# Reading a minibinder's interface through its substitutions

The starting design is a 67-residue minibinder that lays its β-strands against a mostly helical patch of cob(I)yrinic acid a,c-diamide adenosyltransferase from the Asgard archaea.

Target sequence: MPEPIYTKKGDKGETDLLSGERVKKLNPRVEVYGTIDELFSQLGVVKVFSSEFIEKHVLDIQKTLFFINAELATKKDENKTKTINSEEVKKLEEIIDNLQEKLPKLKSFVVPGGTKSAALIDLSRTICRRAERRLLKLNETADLNQAILKYINRLSDFLFVLARYVNQFEGDGDLMISRKGIYWKDSD

Starting binder: MTLEERISQYKKILTQNKKTGFYRWFIRDKKTGIWKELVNGKTTEYTAAQVVEIMKRDNAEVVHVAR

The two are predicted to dock like this:
């Protein structure tokens, strides 16, 4: 029977060279840290184009991401940084719920875009989803604070709702796509 | 300016209850001056005076506006 085309050796962060040398792939923790730093920076761009109301929420998220990255960078036996807990997740959930009940119910896929703020928030959402995939990979081999995983998962939901809110409140509402074509959701 | 006059400058206002953090979102019809709130698929209409009374009752502040 033929060997599988994948060896699974790379899944543990190691790979072989034809020369017989072994090198480590990029450290999964470094990949997560870099992606969260990218998200942190992208949220700075969001604030440049956003109202004070949006800016305040985004700054709170940046503060939490700072402590998440500090915790991820800390060796497990040092305990020198603030650890994130369920209260940060609860804060996101409460804001999501409060904003979402004022939005039209969705029937189809929302097309990213609209105002500058909303478009940039949606880009942040996709970076957040990449950070989550990298956290899940790291969680296979590391003892992670589960509140970090929950927070990043919920944050992508928050950014989705926030972009919709910005378009609904400051823009022309949601642009939708379905099998029947592209159309605007009624906003008024 | 009265609160009623201040809010009537805007097409949309977002208010926040200072104790609970709960948001309410009101949208004004420019021609009639009637305010609307959508909650869970239901629309309720208010006069400007009624919106002000709700804000007083809720101990709420305006946290976001749109023209």
């Amino acid at each position: 029977m033929p060997e599988p085309i994948y060896t699974k050796k790379g899944d543990k962060g190691e790979t072989d060279l034809l020369s017989g040398e072994r090198v480590k792939k990029l450290n999964p923790r470094v990949e997560v840290y870099g992606t969260i730093d990218e998200l942190f920076s992208q949220l700075g761009v969001v604030k440049v184009f956003s109202s004070e109301f949006i800016e305040k929420h985004v700054l709170d998220i940046q503060k939490t991401l700072f402590f998440i990255n500090a915790e991820l960078a800390t060796k497990k036996d040092e305990n020198k940084t603030k650890t994130i807990n369920s209260e940060e997740v609860k804060k996101l959930e409460e804001i999501i719920d409060n904003l979402q009940e004022k939005l039209p119910k969705l029937k189809s896929f929302v097309v990213p875009g609209g105002t500058k703020s909303a478009a940039l928030i949606d880009l942040s959402r996709t970076i957040c989803r990449r950070a989550e995939r990298r956290l899940l990979k790291l969680n296979e081999t590391a003892d992670l604070n589960q509140a970090i995983l929950k927070y990043i998962n919920r944050l992508s939901d928050f950014l989705f709702v926030l972009a919709r809110y910005v378009n609904q409140f400051e823009g022309d509402g949601d642009l939708m796509i379905s099998r029947k074509g592209i159309y605007w959701k009624d906003s008024d | 300016m009265t609160l009623e006059e201040r809010i009537s400058q805007y097409k949309k206002i977002l208010t926040q209850n200072k104790k609970t953090g709960f948001y309410r979102w009101f949208i004004r019809d420019k021609k009639t001056g009637i305010w609307k709130e959508l909650v869970n698929g239901k629309t309720t209409e208010y006069t400007a005076a009624q919106v002000v009374e709700i804000m007083k009752r809720d101990n709420a502040e305006v946290v976001h506006v749109a023209r």

The binder's Leu14 and His64 sit against the target's aromatic Phe53, Tyr165 and Phe169, while its second strand runs past the target's Asn98 to Lys102. All structures and outcomes here are model predictions, and experiments might show otherwise. Each variant is compared with the baseline, the best design so far.

## H64Y

The binder's His64, on strand 5, hydrogen-bonds to the target's Ser51, Tyr165 and Glu170. How does tyrosine here alter the interaction?

The predicted interaction is greatly diminished, and no reliable pose emerges. The longer ring probably cannot reproduce histidine's hydrogen-bond geometry.

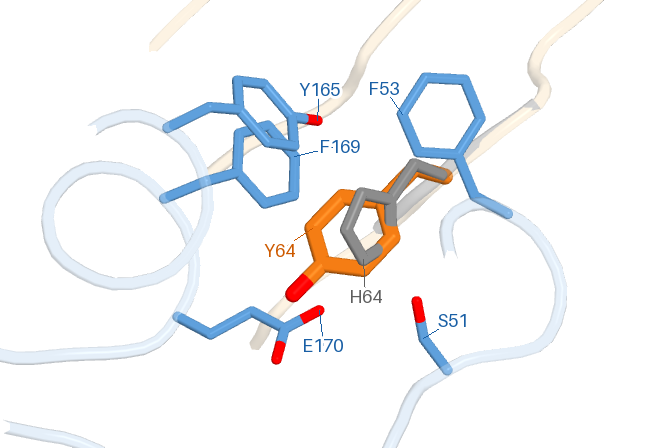
H64Y overlaid on the earlier pose near Ser51, Tyr165 and Glu170, with the old side chain gray, the new one orange and target residues blue. In every panel, a dashed line is a polar contact in that particular model; the text goes by what most predictions agree on, which may be fewer bonds.

## F22Q/E37K

The binder's Phe22 rests on the target's Asn98 and Glu101, and its Glu37 forms a salt bridge with Lys102. Is a colleague right to expect poorer binding?

Yes, predicted binding is far poorer, with no dependable placement. Losing the ring or setting a positive charge beside Lys102 could each be responsible.

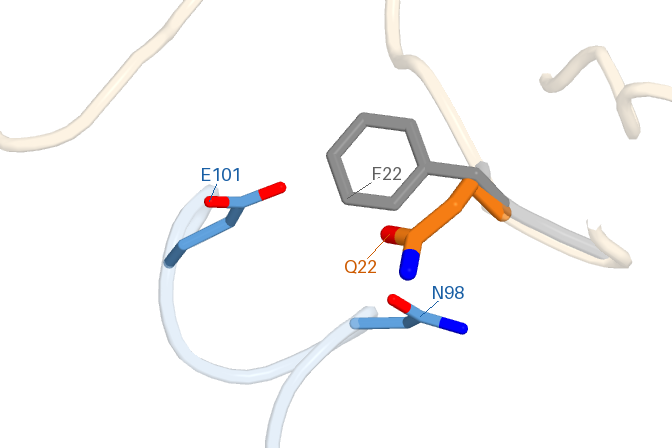
F22Q overlaid on the earlier pose beside the target's Asn98 and Glu101.

## L14M/Y23L

The binder's Leu14 nestles among the target's aromatics, while its Tyr23 touches Phe53, Asn98 and Leu99 and hydrogen-bonds to His57. Does this variant become less sticky?

Yes, it is predicted to be less sticky, and its pose is uncertain. Leucine cannot make tyrosine's side-chain hydrogen bond, though methionine may share the blame.

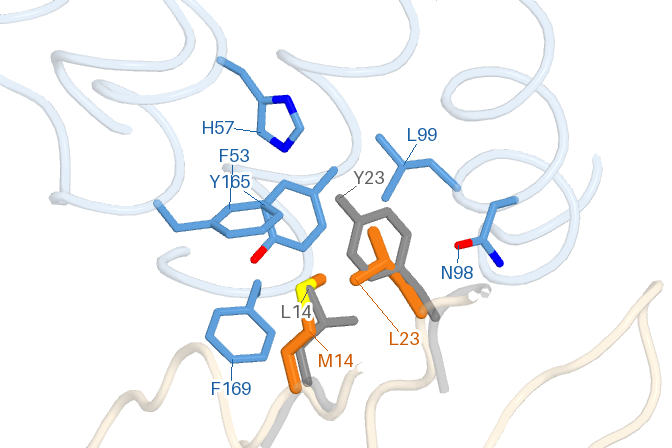
Y23L and L14M with the target's Phe53, His57, Leu99 and Tyr165.

## W25M

Trp25, on the binder's strand 2, contacts the target's Lys102, Tyr165, Gln168 and Phe169. What does methionine do to the interaction?

The predicted interaction is greatly enhanced, and W25M enters the baseline. Met25 keeps Lys102 and Phe169. The target's Lys102 loses its salt bridge but gains contact with the binder's Leu14 and a hydrogen bond to the Tyr23 backbone. A slender, flexible side chain may let the surfaces settle together.

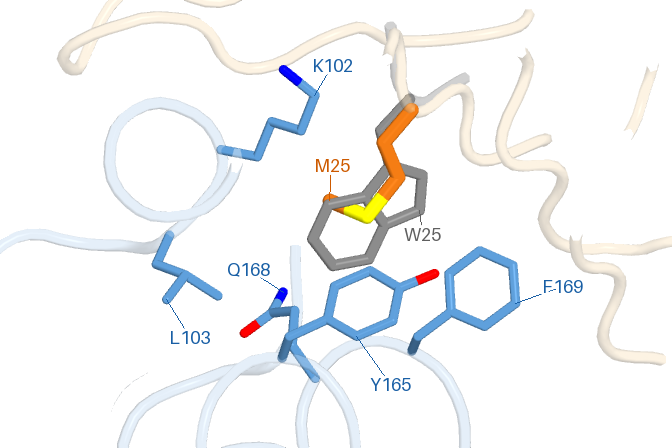
W25M with the target's Lys102, Tyr165, Gln168 and Phe169.

## K12Q/M25F

The binder's Lys12, on strand 1, hydrogen-bonds to the target backbone at Gln168 and Phe169, and its Met25 lies against Lys102 and Phe169. Would you agree with a colleague who expects weaker binding?

You should: predicted binding falls sharply, leaving no trustworthy pose. Glutamine shortens lysine's reach and phenylalanine may crowd position 25, but their effects cannot be separated.

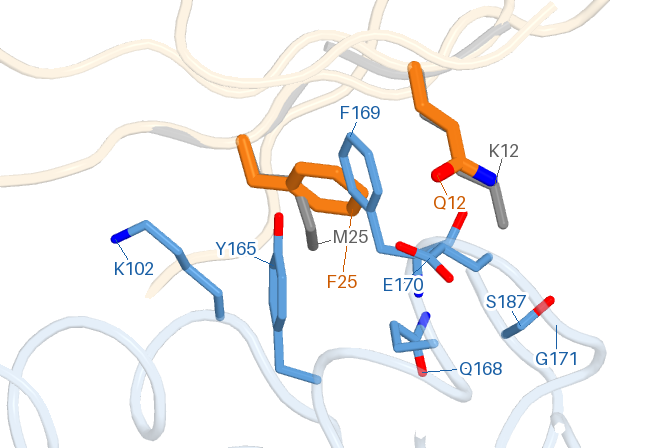
K12Q and M25F overlaid on the earlier pose near the target's Lys102, Gln168 and Phe169.

## F22Y/V65T

The binder's Phe22 now rests on the target's Asn98, and its Val65 only grazes Phe169. Is this variant less sticky?

No, it is predicted to be stickier, and both substitutions are kept. Tyr22 adds packing and a hydrogen bond with the target's Glu101, while Thr65 stays peripheral. The tyrosine hydroxyl is a plausible cause, though it is not tested alone.

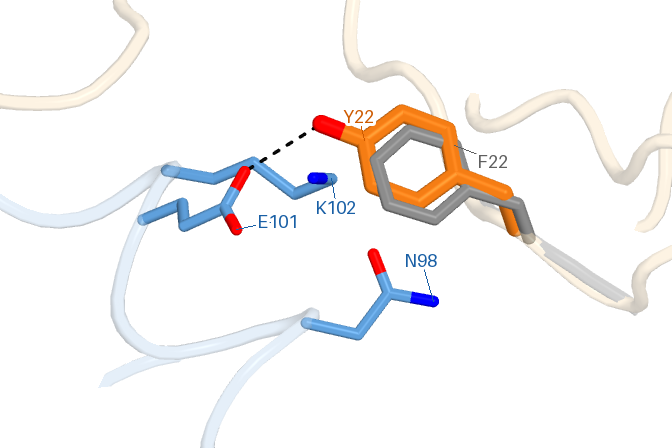
F22Y with the target's Asn98, Glu101 and Lys102.

## Y22L/M25F

The binder's Tyr22 hydrogen-bonds to the target's Glu101, and its Met25 touches Lys102, Tyr165 and Phe169. How does the interaction respond to this pair?

It weakens greatly in the prediction. Leu22 loses Glu101, while Phe25 additionally reaches Gln168. The salt bridge to Lys102 returns and the Tyr23 backbone bond to it disappears. This resembles the tryptophan arrangement, suggesting that a ring at position 25 hinders close approach, although Leu22 may also cost.

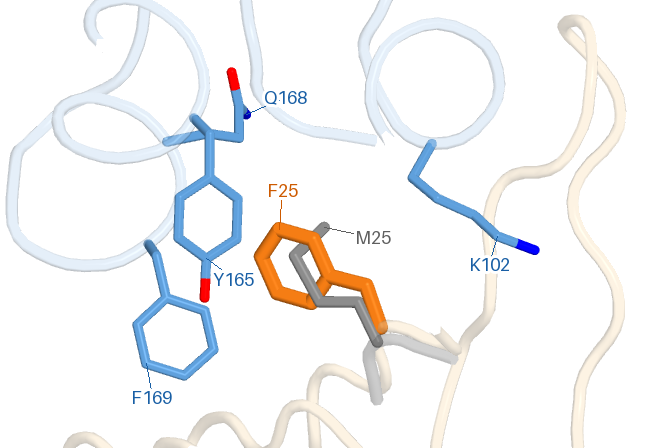
M25F with the target's Lys102, Tyr165, Gln168 and Phe169.

## N40H

Asn40, in a binder loop, touches the target's Glu101 and shares a backbone-to-backbone hydrogen bond with it. A colleague expects histidine to bind more poorly; does it?

Yes, the model predicts much poorer binding and finds no convincing pose. Asparagine readily adopts unusual turn conformations, so it may be shaping the loop for that bond.

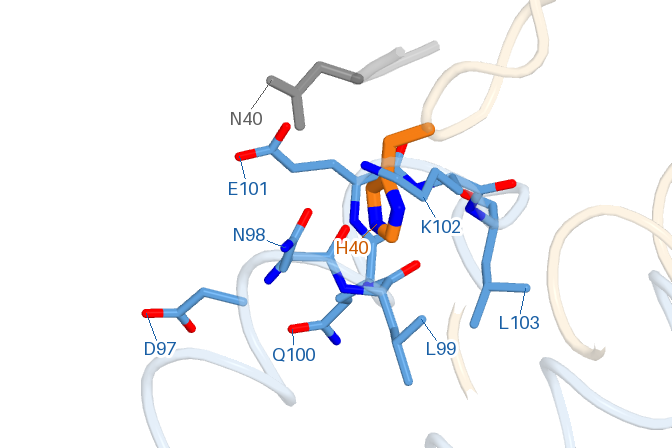
N40H overlaid on the earlier pose near the target's Glu101 and Lys102.

## N40Q

Glutamine keeps the amide of the binder's Asn40, the neighbor of the target's Glu101, but adds a methylene. Does the binder lose stickiness?

Yes, predicted stickiness drops steeply, again without a settled pose. An amide alone seems insufficient; asparagine's length or backbone preferences probably matter.

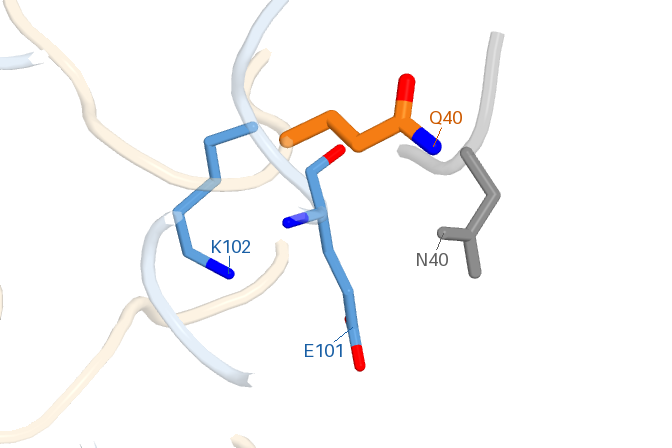
N40Q overlaid on the earlier pose beside the target's Glu101 and Lys102.

## I27T/L38F

The binder's Ile27 has no lasting target contact, and its Leu38, on strand 3, touches Pro104. How do these substitutions change the interaction?

The predicted interaction is enhanced, and both join the baseline. Phe38 spreads across the target's Lys102, Leu103, Pro104 and Asp188, while Thr27 stays uninvolved. The broader coverage likely helps, though neither substitution is tested separately.

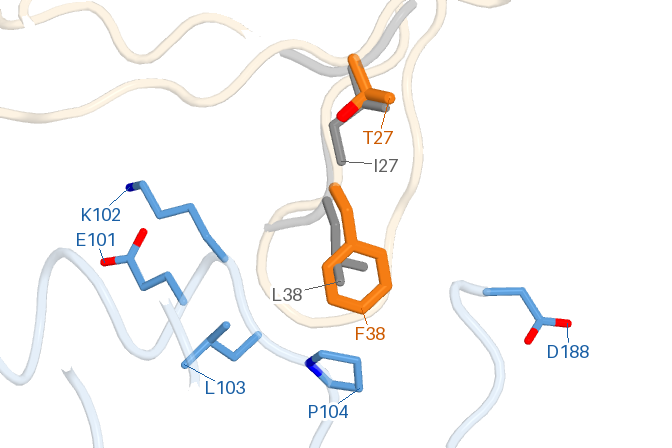
L38F and I27T, with the target's Lys102, Leu103, Pro104 and Asp188.

## Y22F/H64E

The binder's Tyr22 now hydrogen-bonds to the target's Glu101 and Lys102, and its His64 to Ser51, Tyr165 and Glu170. Is a colleague correct that this variant binds less well?

Yes, far less well by prediction. Phe22 loses tyrosine's hydrogen bonds. Glu64 keeps Ser51 and Tyr165 but puts a negative charge near the target's Glu170, where repulsion probably adds to the loss.

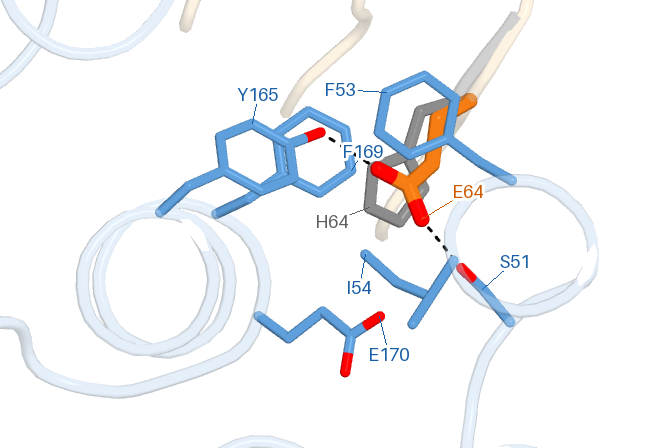
H64E with the target's Ser51, Tyr165 and Glu170.

## K12F/I13A

The binder's Lys12 bonds to the target's Gln168 backbone and leans on Phe169, which its Ile13 merely brushes. Does stickiness decline?

Yes, the predicted decline is large, and the pose is unreliable. Phenylalanine's side chain cannot donate a hydrogen bond, and alanine may make the strand less stable.

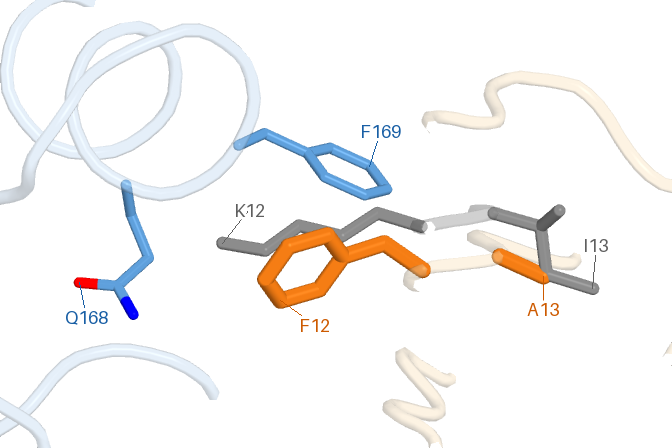
K12F and I13A with the target's Gln168 and Phe169.

## Y23S

The binder's Tyr23 covers the target's Phe53, Asn98 and Leu99 and hydrogen-bonds to His57. What happens to the interaction with serine?

The predicted interaction is diminished. Ser23 keeps the backbone bonds to the target's Asn98 and Lys102 and adds side-chain bonds to both, but gives up the packing and His57. The binder's Gly21 also releases Asn98. New polar contacts apparently cannot replace the ring.

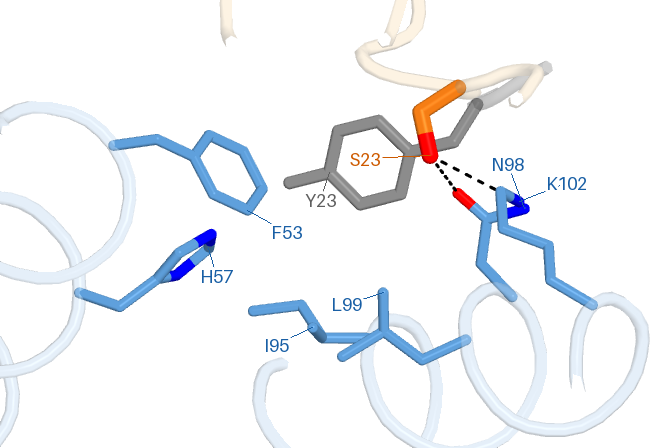
Y23S with the target's Phe53, His57, Asn98, Leu99 and Lys102.

## Y23L/T65D

Here leucine replaces the binder's Tyr23, partner of the target's Phe53, His57 and Leu99, and aspartate replaces Thr65, which skims Phe169. Does binding suffer, as a colleague suspects?

Yes, predicted binding is poorer. Leu23 retains the target's Phe53 and Asn98 but loses Leu99 and His57, while Asp65 remains marginal. As with serine, tyrosine's reach seems to be missed, although aspartate could contribute.

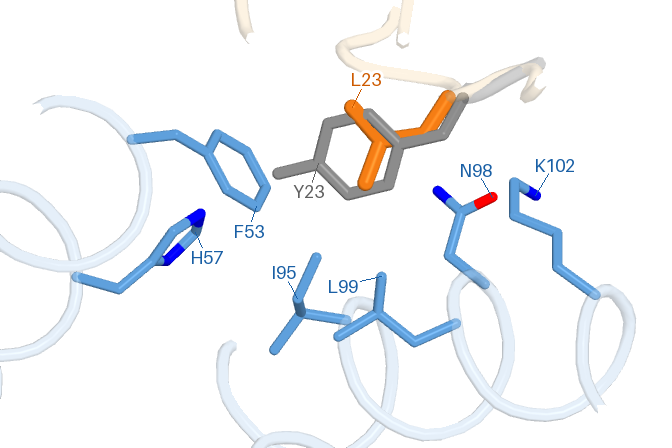
Y23L with the target's Phe53, His57, Asn98 and Leu99.

## V39D/H64Y

The binder's Val39 lightly touches the target's Glu101, and its His64 bonds to Ser51, Tyr165 and Glu170. Is the variant less sticky?

Yes, much less in the model, which cannot place it with confidence. H64Y alone was already costly in an earlier background, so any penalty from an acid near Glu101 remains unclear.

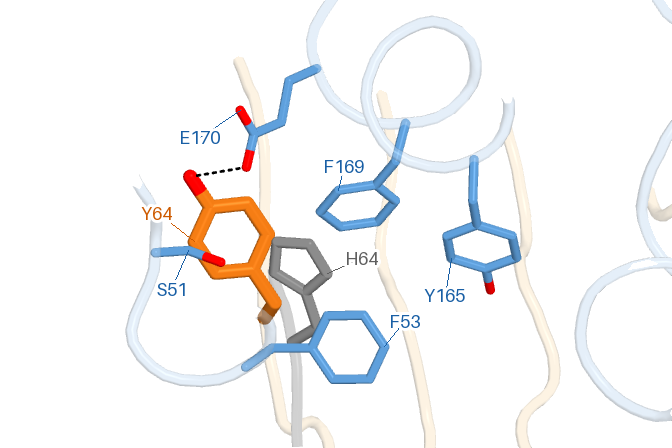
H64Y with the target's Ser51, Phe53, Tyr165 and Glu170.

## L14F

The binder's Leu14 sits among the target's Phe53, Tyr165 and Phe169. How does another aromatic ring affect the interaction?

The predicted interaction is greatly diminished. Phe14 keeps those partners and adds the target's Leu99, so the contacts do not explain the loss. The ring may simply fit less comfortably.

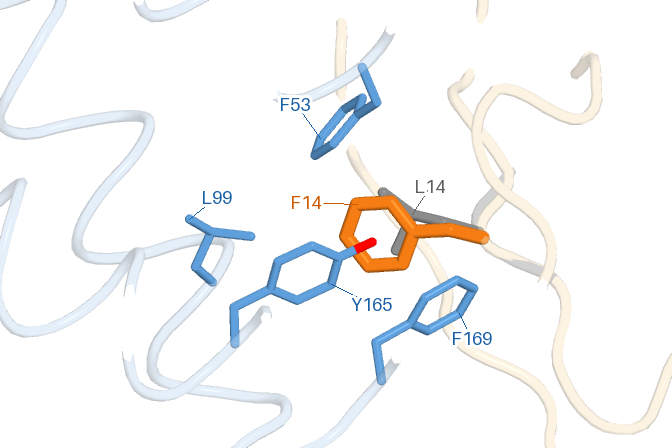
L14F with the target's Phe53, Leu99, Tyr165 and Phe169.

## I13A/V39L

The binder's Ile13 and Val39 make only glancing contact with the target's Phe169 and Glu101, respectively. Would a colleague be right to forecast weaker binding?

Yes, predicted binding is weaker, even though Leu39 now packs against Glu101 and Ala13 stays peripheral. The contacts offer no clear reason, but both substitutions remove β-branched residues, which generally favor strands.

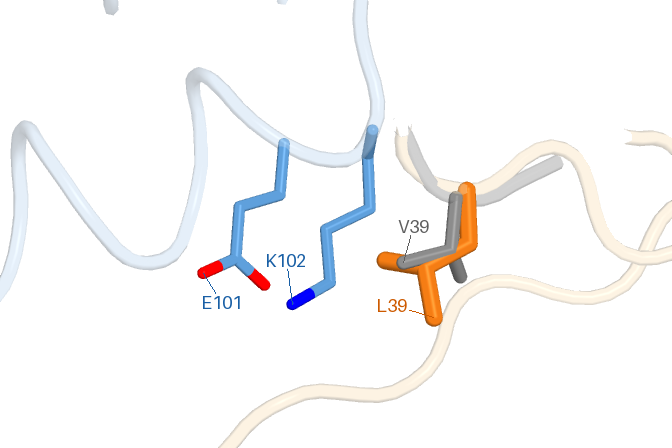
V39L with the target's Glu101 and Lys102.

## M25L/V63F

The binder's Met25 touches the target's Lys102 and Phe169, and its Val63 touches Phe53. Does this pair reduce stickiness?

Yes, the predicted reduction is large. Leu25 keeps methionine's partners, but Phe63 leaves the target's Phe53 for Lys56. The binder's Leu14, Gly21 and Tyr23 also lose contacts, suggesting that branching at 25, bulk at 63, or both shift the interface.

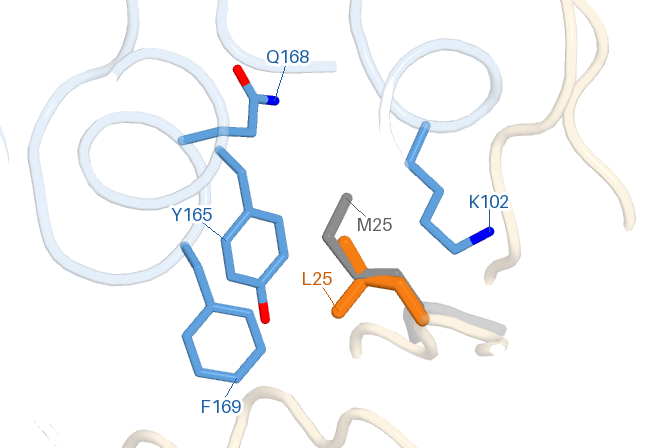
M25L with the target's Lys102, Tyr165, Gln168 and Phe169.

## What this target wants

The best design carries F22Y/W25M/I27T/L38F/V65T. It has a confidently modelled interface and is predicted to bind far better than the start.

Final binder: MTLEERISQYKKILTQNKKTGYYRMFTRDKKTGIWKEFVNGKTTEYTAAQVVEIMKRDNAEVVHTAR

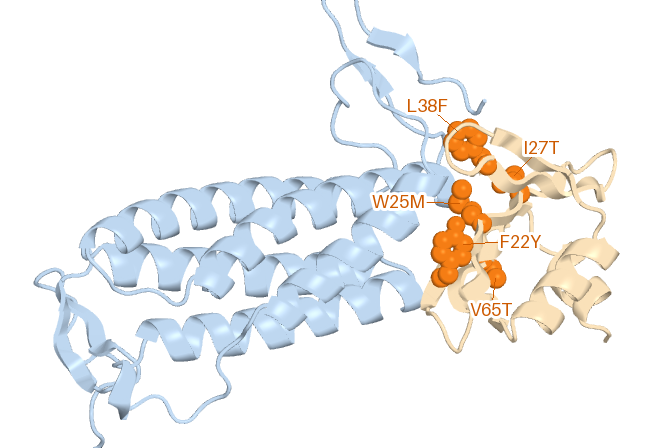
The final complex, with the target pale blue, the binder pale orange and side chains that differ from the start as orange spheres.

Against the target's Phe53, Tyr165 and Phe169, the predictions favor modest hydrophobic side chains: the binder's Leu14, Val63 and especially flexible Met25. Around them, they favor Lys12 reaching the target's Gln168 backbone and His64 bonding to Ser51, Tyr165 and Glu170.

Along the target's Asn98 to Pro104, they favor backbone hydrogen bonds from the binder's Gly21, Tyr23 and Asn40, with Tyr23's ring also reaching His57. Tyr22 beside the target's Glu101 and Phe38 over Pro104 look useful, though each arrived with another substitution.

The predictions argue against rings at binder positions 14 and 25, shrinking Tyr23, and replacing Asn40 or His64. Paired substitutions also caution against bulk at 63, losing Lys12, and an acid facing the target's Glu170. On this surface, the models appear to reward fit more than sheer contact.